User: What surface does this minibinder cover on its target, a type I restriction modification DNA specificity domain-containing protein?

Target: MTLKNYKTAKITEVADILGRPKKGTIYPEGCIGIQVSASKGETIYLDYDQEVDSKYVVVRPRGIIPYYLHLIVQRSMPVFLHRYRQGLNISAHDIRHMDITYHLDNEIQAHIALLMRTMEGKKE

Starting binder: MKEKEKKEAIEKIKKLLELALNYFKDVASNKKMAKIVEKYVKTIFSSPELLIKIANSFSKFSEEEALKELIDFLIDSASFYSFFKDIFQ

Structure prediction before any mutation:
């Protein structure tokens, strides 16, 4: 296991882009909301199954530690907003163009996720 | 893991965390990075669950290899600090 194994790819390599929330739909714990309406780059992590506000696009992690992907998306938002935001809004379609750089080792991802959640007072 | 091995792994990782922090204080021209790493090290020491998990993950490396890997882990973790704190509160 090596800590320097990183990959740069589109977010779609490790996530399904579910789009704007459908009314009445409950999205599962571990999904990420990326604010696309009046966006300052806010992202949310779903700590439990819940509905998501219509101002977000919902992303479902796949093959990556979910909270770690949340951190990666947060880190990517300033560059992404600079390139894709028109006025205050982002097209939901443009989320698939987000470039991310992430560590390939899930054990390392989990340690980073736990450390960051501990720092912010969130549960594991 | 046996209790003796667990204790030994914890003591090893505590030593390595202190060495890593000193590395950042000594060689980092950016005092911001050293402060962030110090917060992370304090958090690890104060969280038995996190300390044990990190100790277990690094117990298979020699001390030299573990220190290198731990420094890389701390650098990667620090990359999230400023973006992450802007979202909470």
């Amino acid at each position: 296991m090596t800590l320097k194994n990183y990959k740069t790819a589109k977010i779609t390599e490790v996530a399904d882009i579910l789009g704007r929330p459908k009314k009445g739909t409950i999205y599962p714990e571990g999904c990420i909301g990326i604010q696309v309406s009046a966006s300052k780059g806010e992202t949310i992590y779903l700590d439990y199954d819940q509905e998501v506000d219509s101002k977000y696009v919902v992303v479902r992690p796949r093959g990556i530690i979910p909270y770690y992907l949340h951190l990666i998306v947060q880190r990517s938002m300033p560059v992404f907003l600079h390139r894709y935001r028109q006025g205050l809004n982002i097209s939901a379609h443009d989320i698939r163009h987000m470039d991310i750089t992430y560590h390939l080792d899930n054990e390392i991802q989990a340690h980073i996720a736990l450390l960051m959640r501990t720092m912010e007072g969130k549960k594991e | 893991m046996k209790e003796k091995e667990k204790k030994e792994a914890i003591e090893k990782i505590k030593k390595l965390l202190e060495l890593a922090l000193n590395y950042f204080k000594d060689v980092a021209s950016n005092k911001k990075m050293a402060k962030i790493v110090e917060k992370y090290v304090k958090t690890i020491f104060s969280s038995p669950e996190l300390l044990i998990k990190i100790a277990n993950s690094f117990s298979k490396f020699s001390e030299e290899e573990a220190l290198k890997e731990l420094i890389d882990f701390l650098i990667d973790s620090a990359s999230f600090y400023s973006f992450f704190k802007d979202i909470f509160q």

Model: It covers a largely helical surface. The target's His111, Ile112, Leu114, Leu115, Met116 and Met119 form a mostly nonpolar strip under binder Tyr40, Thr43, Leu50 and Phe73. Beside it, target Leu71, Ile72, Gln74, Arg75 and Pro78 meet Phe80, Phe83 and Phe84 of binder helix 4. All structures and binding changes here are computed, not measured.

User: What does E49H+L70W do?

Model: It is predicted to bind more weakly than the parent sequence, meaning the best design so far. Binder Glu49 in helix 3 rests against target Leu114, while Leu70 has no steady partner. The variant cannot be placed reliably, so the cause is unclear.

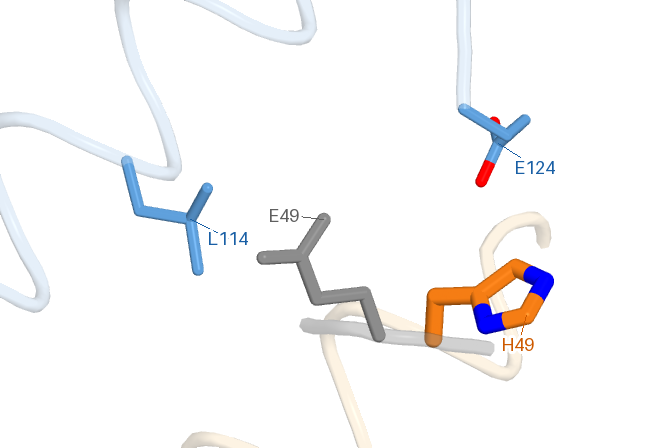
E49H is shown with target Leu114 and Glu124, with the old side chain gray, the new one orange and target residues blue. Throughout, dashed lines are the polar contacts of just the one model drawn; the description keeps to bonds found in a majority of the models.

User: And K53T+D72E?

Model: Predicted binding is about level, so the parent sequence stays. Binder Thr53 settles against target Leu114, which lysine only grazes, and Glu72 gives up a faint touch on target Leu3. Binder Leu50 gains target Thr118 and binder Lys60 pairs with target Glu107, but binder Glu49 leaves Leu114. These shifts may cancel.

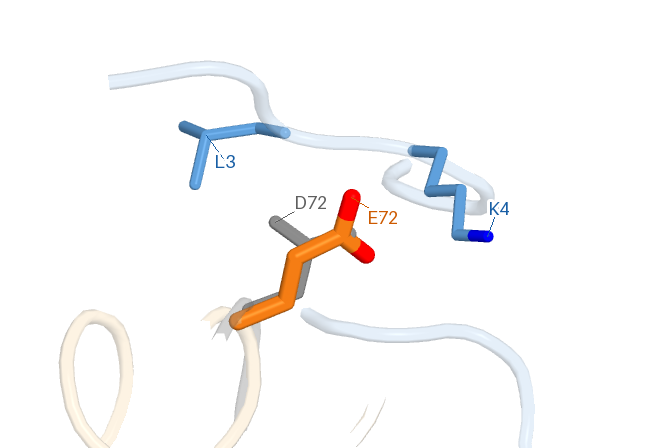
D72E is shown with target Leu3 and Lys4.

User: How does E69F+D76M fare?

Model: It underperforms in silico, with no dependable pose. Methionine cannot keep binder Asp76's hydrogen bond to target Tyr6 or its salt bridge with Arg75. Binder Glu69 only skims the target's N-terminus, so a ring there may lack a partner. Either substitution could be responsible.

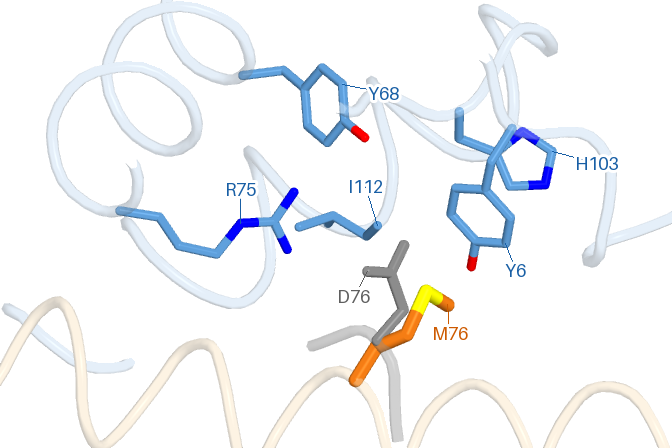
D76M is overlaid on the parent pose with target Tyr6, Tyr68, Arg75, His103 and Ile112.

User: What about E49D+E69Q+L70Q?

Model: This variant is less likely to bind, by the model, and its placement is uncertain. Aspartate shortens the side chain that reaches target Leu114. Binder positions 69 and 70 have little target contact to lose, though a polar residue replacing Leu70 might disturb the binder's own packing.

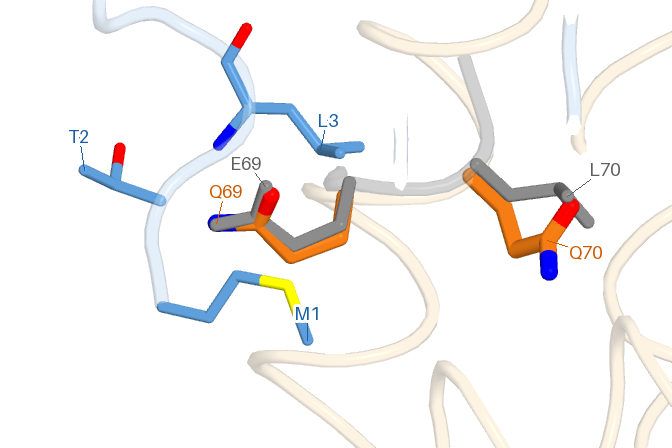
E69Q+L70Q is overlaid on the parent pose with target Met1, Thr2 and Leu3.

User: What happens with D72I+D76V+F80W?

Model: Weaker binding is predicted, and no clear complex emerges. Binder Phe80 nestles among target Leu71, Ile72, Arg75 and Ile112, where tryptophan may be too bulky. Helix 4 also trades two aspartates for beta-branched nonpolar residues, so the ring cannot be singled out.

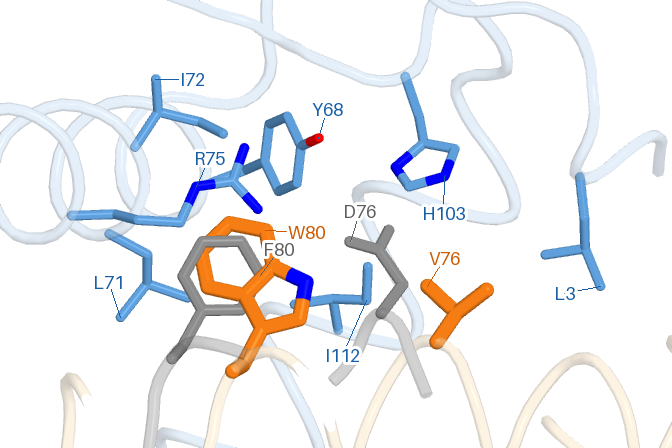
D76V+F80W is shown with target Tyr68, Leu71, Ile72, Arg75 and Ile112.

User: And T43M+F73H?

Model: The pair underperforms in silico. Binder Thr43 lies against target Leu115, Thr118 and Met119, and binder Phe73 against target His111, Ile112 and Leu115. The new contacts are unresolved, but a smaller, more polar histidine plausibly covers that greasy patch less well.

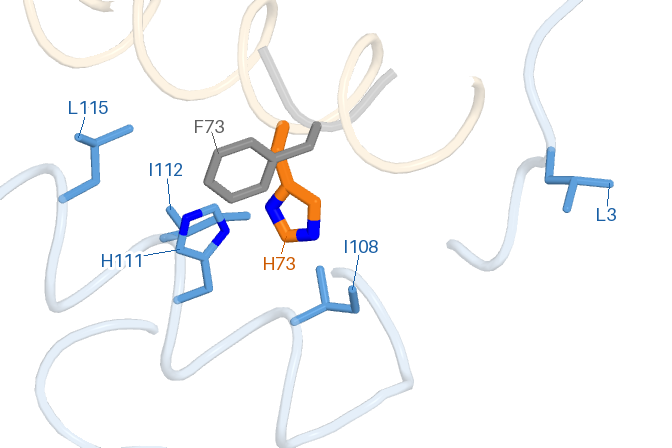
F73H is shown with target Ile108, His111, Ile112 and Leu115.

User: What comes of S79V+I87K?

Model: By the model, binding becomes less likely. Valine lacks the hydroxyl with which binder Ser79 hydrogen-bonds to target Arg75, and lysine adds charge at binder position 87, which has no lasting target contact. Without a trustworthy pose, neither explanation is secure.

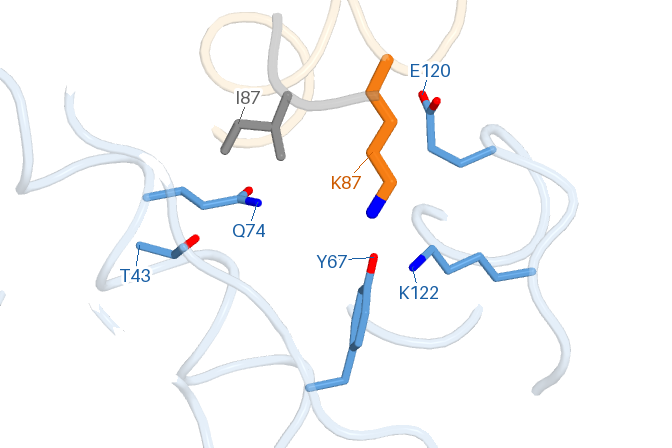
I87K is overlaid on the parent pose with target Tyr67, Gln74, Glu120 and Lys122.

User: How about F80Q+F84Q?

Model: It is predicted to bind more weakly and finds no settled position. Both binder rings touch target Leu71, with Phe80 also reaching target Ile72 and Ile112, and Phe84 target Gln74 and Met116. Two glutamines probably remove too much nonpolar cover at once.

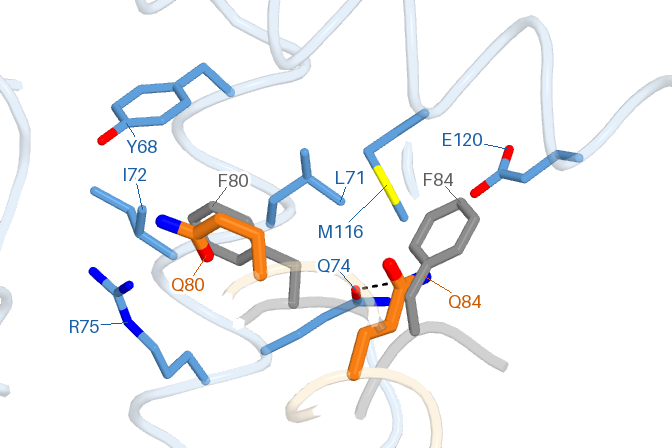
F80Q+F84Q is shown with target Leu71, Ile72, Gln74, Arg75 and Met116.

User: What does S57R+S77F give?

Model: It underperforms in silico, leaving the starting design as the parent sequence. Binder Ser57 hydrogen-bonds to target Glu107 and His111, while binder Ser77 grazes target Ile112, Leu115 and Met116. Large replacements may hold the helices apart, although the variant's pose is too uncertain to show that.

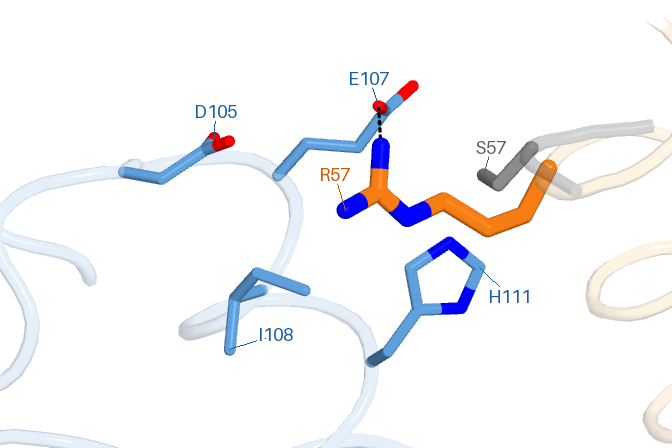
S57R is shown with target Asp105, Glu107, Ile108 and His111.

User: And D76G+A78F+F84H?

Model: It is predicted to bind far more tightly and becomes the parent sequence. Binder His84 keeps the old ring's contact with target Leu71, leaves Met116 and adds a hydrogen bond to Gln74, which suits a partly polar site. Binder Gly76 gives up aspartate's bonds to target Tyr6 and Arg75, while binder Asp72 gains a hydrogen bond to target His103, perhaps because glycine lets helix 4 sit closer. Binder Phe78 has no steady target contact. No single substitution can take the credit.

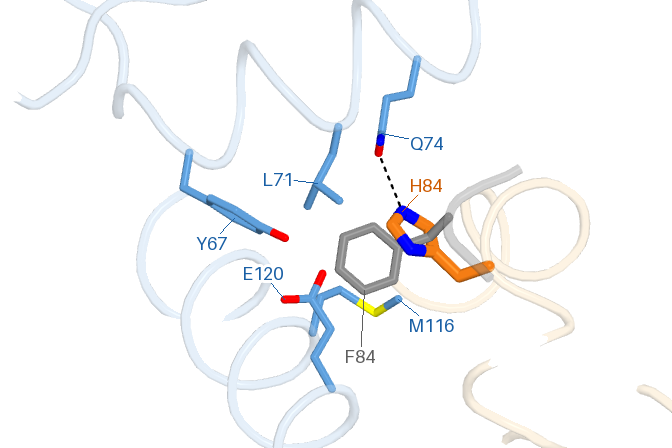
F84H is shown with target Leu71, Gln74 and Met116.

User: What does Y40F+F80M do on that background?

Model: It outperforms the parent sequence in silico, and both substitutions carry forward. Binder Phe40 covers target Leu115, Met116 and Met119 as tyrosine does, without bringing a hydroxyl to that nonpolar patch. Binder Met80 keeps target Tyr68, Leu71, Ile72 and Ile112 and exchanges Arg75 for Met116, so its flexible chain may fit the hollow better. Binder Tyr81 also gains target Met116 and Met119, although binder Glu69 now sits near the like-charged target Asp105.

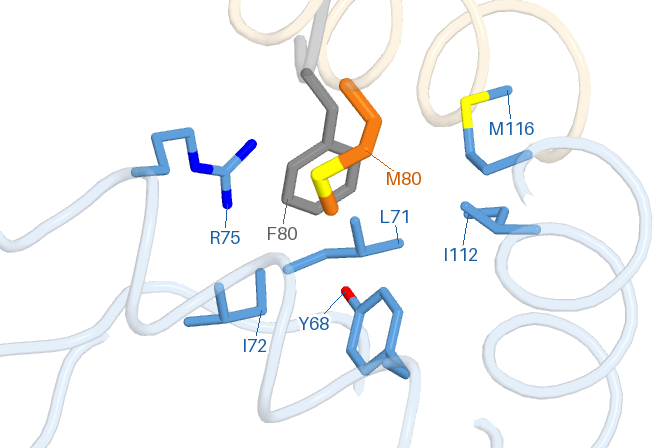
F80M is shown with target Tyr68, Leu71, Ile72, Arg75, Ile112 and Met116.

User: How does S57E+F83Y compare?

Model: It is far less likely to bind, by the model, with no reliable placement. Glutamate puts a negative charge where binder Ser57 bonds to target Glu107, suggesting repulsion or crowding. Binder Tyr83 adds a hydroxyl to the ring lying on target Gln74, Arg75 and Pro78, and its share is unknown.

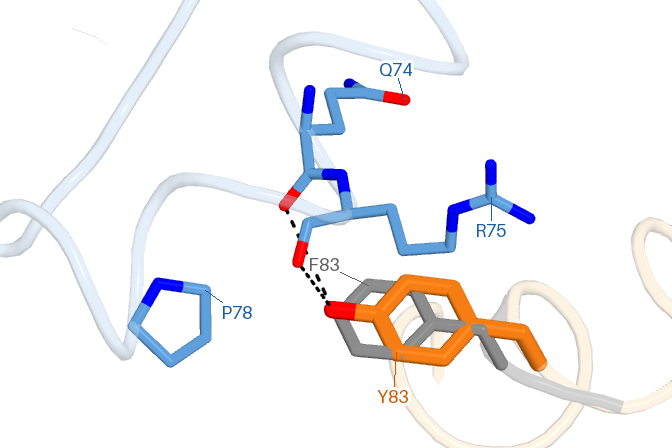
F83Y is shown with target Gln74, Arg75 and Pro78.

User: And F73S+S77I+F88A?

Model: Much weaker binding is predicted, and the complex is poorly defined. The binder loses the Phe73 ring from target Ile108, His111, Ile112 and Leu115, and its Phe88 ring from target Met116, Met119 and Glu120. That probably strips away important packing, while isoleucine may crowd binder position 77.

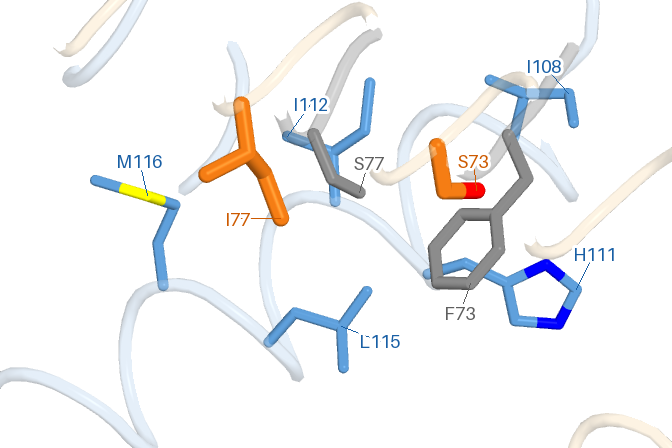
F73S+S77I is shown with target Ile108, His111, Ile112, Leu115 and Met116.

User: What about L50V+F88E?

Model: It underperforms by a wide margin in silico. Binder Val50 keeps target Leu114 but trades Leu115 for Thr118. Binder Glu88 forms a salt bridge with target Lys123 in place of the ring's packing on Met116, Met119 and Glu120, and binder His84 loses a hydrogen bond to the target's Leu71 backbone. The new charge pair apparently cannot repay those losses.

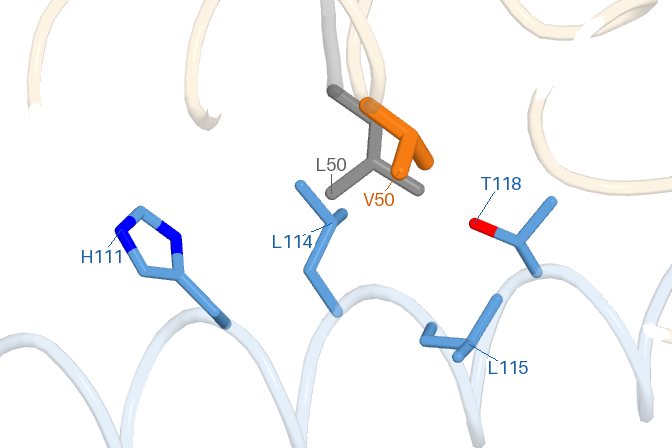
L50V is shown with target His111, Leu114, Leu115 and Thr118.

User: What is the outcome for E69R+S79D?

Model: The variant is more likely to bind, by the model, and takes over as the parent sequence. Binder Arg69 turns the like-charge encounter with target Asp105 into a salt bridge. Binder Asp79 loses serine's hydrogen bond to target Arg75 and only brushes it, and binder Phe88 slips off target Met119. The charge reversal is the likelier contributor, though this trial does not isolate it.

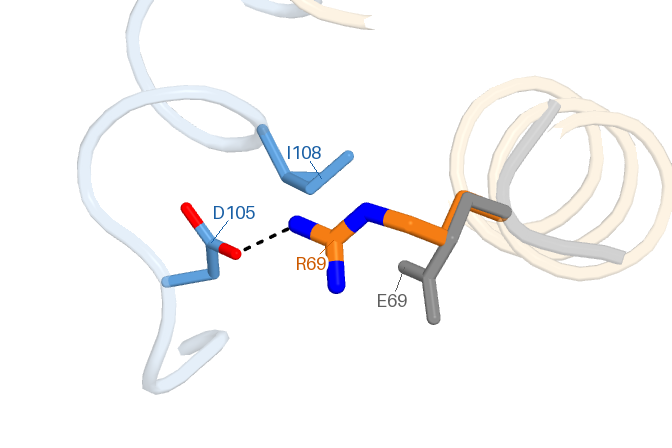
E69R is shown with target Asp105 and Ile108.

User: And L17Q+I87L?

Model: It is predicted to bind far more weakly. Binder position 17, in helix 1, has no steady target contact either way, and Leu87, like isoleucine, only skims target Gln74. Elsewhere, binder Phe40, Thr43 and Ser57 lose packing against target Met116, Thr118 and His111, respectively, although binder Asp79 gains target Arg75 and binder His84 gains Met116. Glutamine may unsettle the core that positions the binder's helices.

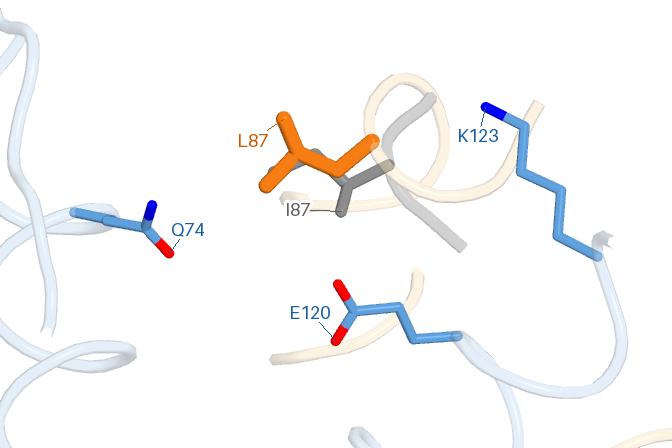
I87L is shown with target Gln74, Glu120 and Lys123.

User: What about L17Q+I71L?

Model: This also underperforms heavily in silico. Neither position holds the target before or after, yet binder Phe40 loses target Met116, and binder Thr43 loses target Leu115 and Thr118. New contacts from binder Ile44, Asp79 and His84 do not compensate. The shared L17Q is the natural suspect, though it never appears alone.

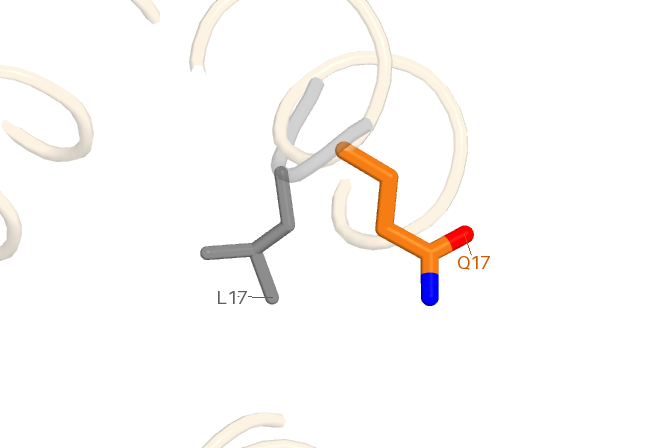
L17Q is shown with the old binder overlaid on the new pose and no target residue near enough to draw.

User: How does K39L+D72S do?

Model: It is less likely to bind, by the model. Binder Leu39 touches target Met119 just as lysine does. Binder Ser72 loses aspartate's hydrogen bonds to target Asn5 and His103, probably because it is shorter and uncharged. Binder Ser57 and Phe58 also lose packing on target His111 and Ile108, respectively.

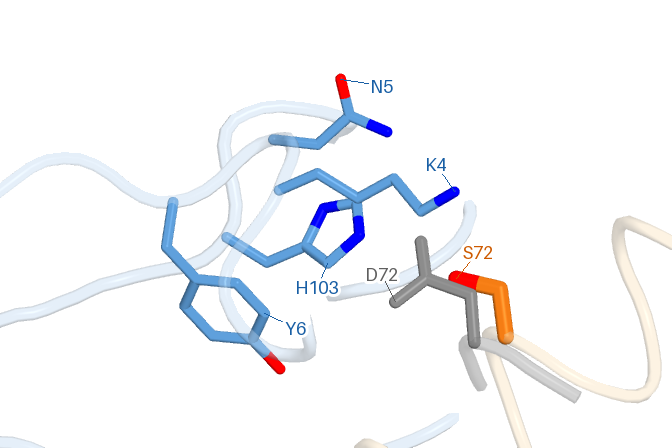
D72S is shown with target Lys4, Asn5, Tyr6 and His103.

User: And K39L+T43I+I54L?

Model: Predicted binding is essentially unchanged, and the parent sequence stays. Each binder residue keeps its target partners: Leu39 has Met119, Ile43 has Leu115, Thr118 and Met119, and Leu54 has His111. The tolerance of K39L here points toward D72S as the trouble in the previous trial.

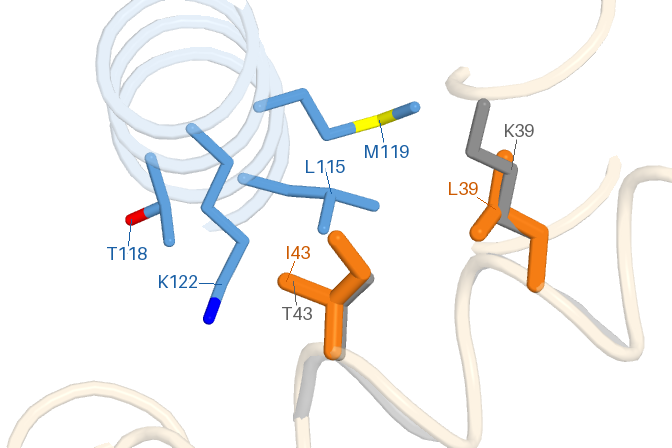
K39L+T43I is shown with target Leu115, Thr118, Met119 and Lys122.

User: Which design is best overall?

Model: The one carrying Y40F+E69R+D76G+A78F+S79D+F80M+F84H, which is predicted to bind far more tightly than the start.

Its sequence: MKEKEKKEAIEKIKKLLELALNYFKDVASNKKMAKIVEKFVKTIFSSPELLIKIANSFSKFSEEEALKRLIDFLIGSFDMYSFHKDIFQ

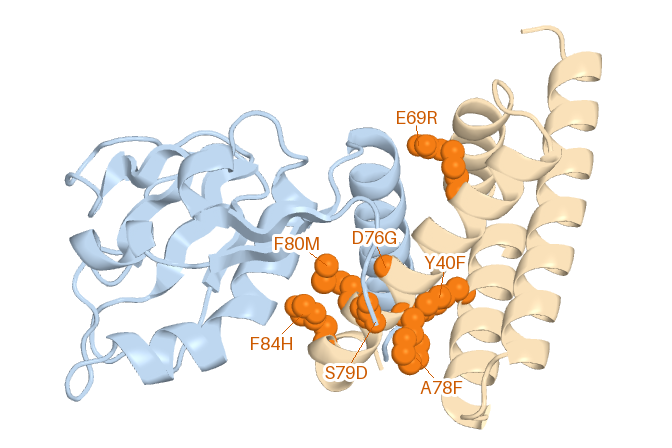
The final complex has the target in pale blue, the binder in pale orange and side chains that differ from the start as orange spheres.

User: What does this target want from a binder?

Model: The predictions favor a nonpolar center. Binder Phe40, Leu50, Phe73, Tyr81 and Phe88 cover the target helix from His111 to Glu120, with threonine or isoleucine at binder position 43. A flexible binder Met80 suits the hollow at target Leu71 and Ile72, and binder Phe83 lies over target Arg75 and Pro78.

Around that center they favor matched polar groups: binder Ser57 for target Glu107 and His111, binder Arg69 for target Asp105, binder Asp72 for target Asn5 and His103, and binder His84 for target Gln74. Small residues appear to suit binder positions 76 and 77.

They disfavor variants that remove the binder's phenylalanines at 73 or 88, put long charged side chains at 57, place tryptophan or glutamine at 80, or make Leu17 polar, even though it lies away from the interface. Because the substitutions come in groups, each preference remains an inference.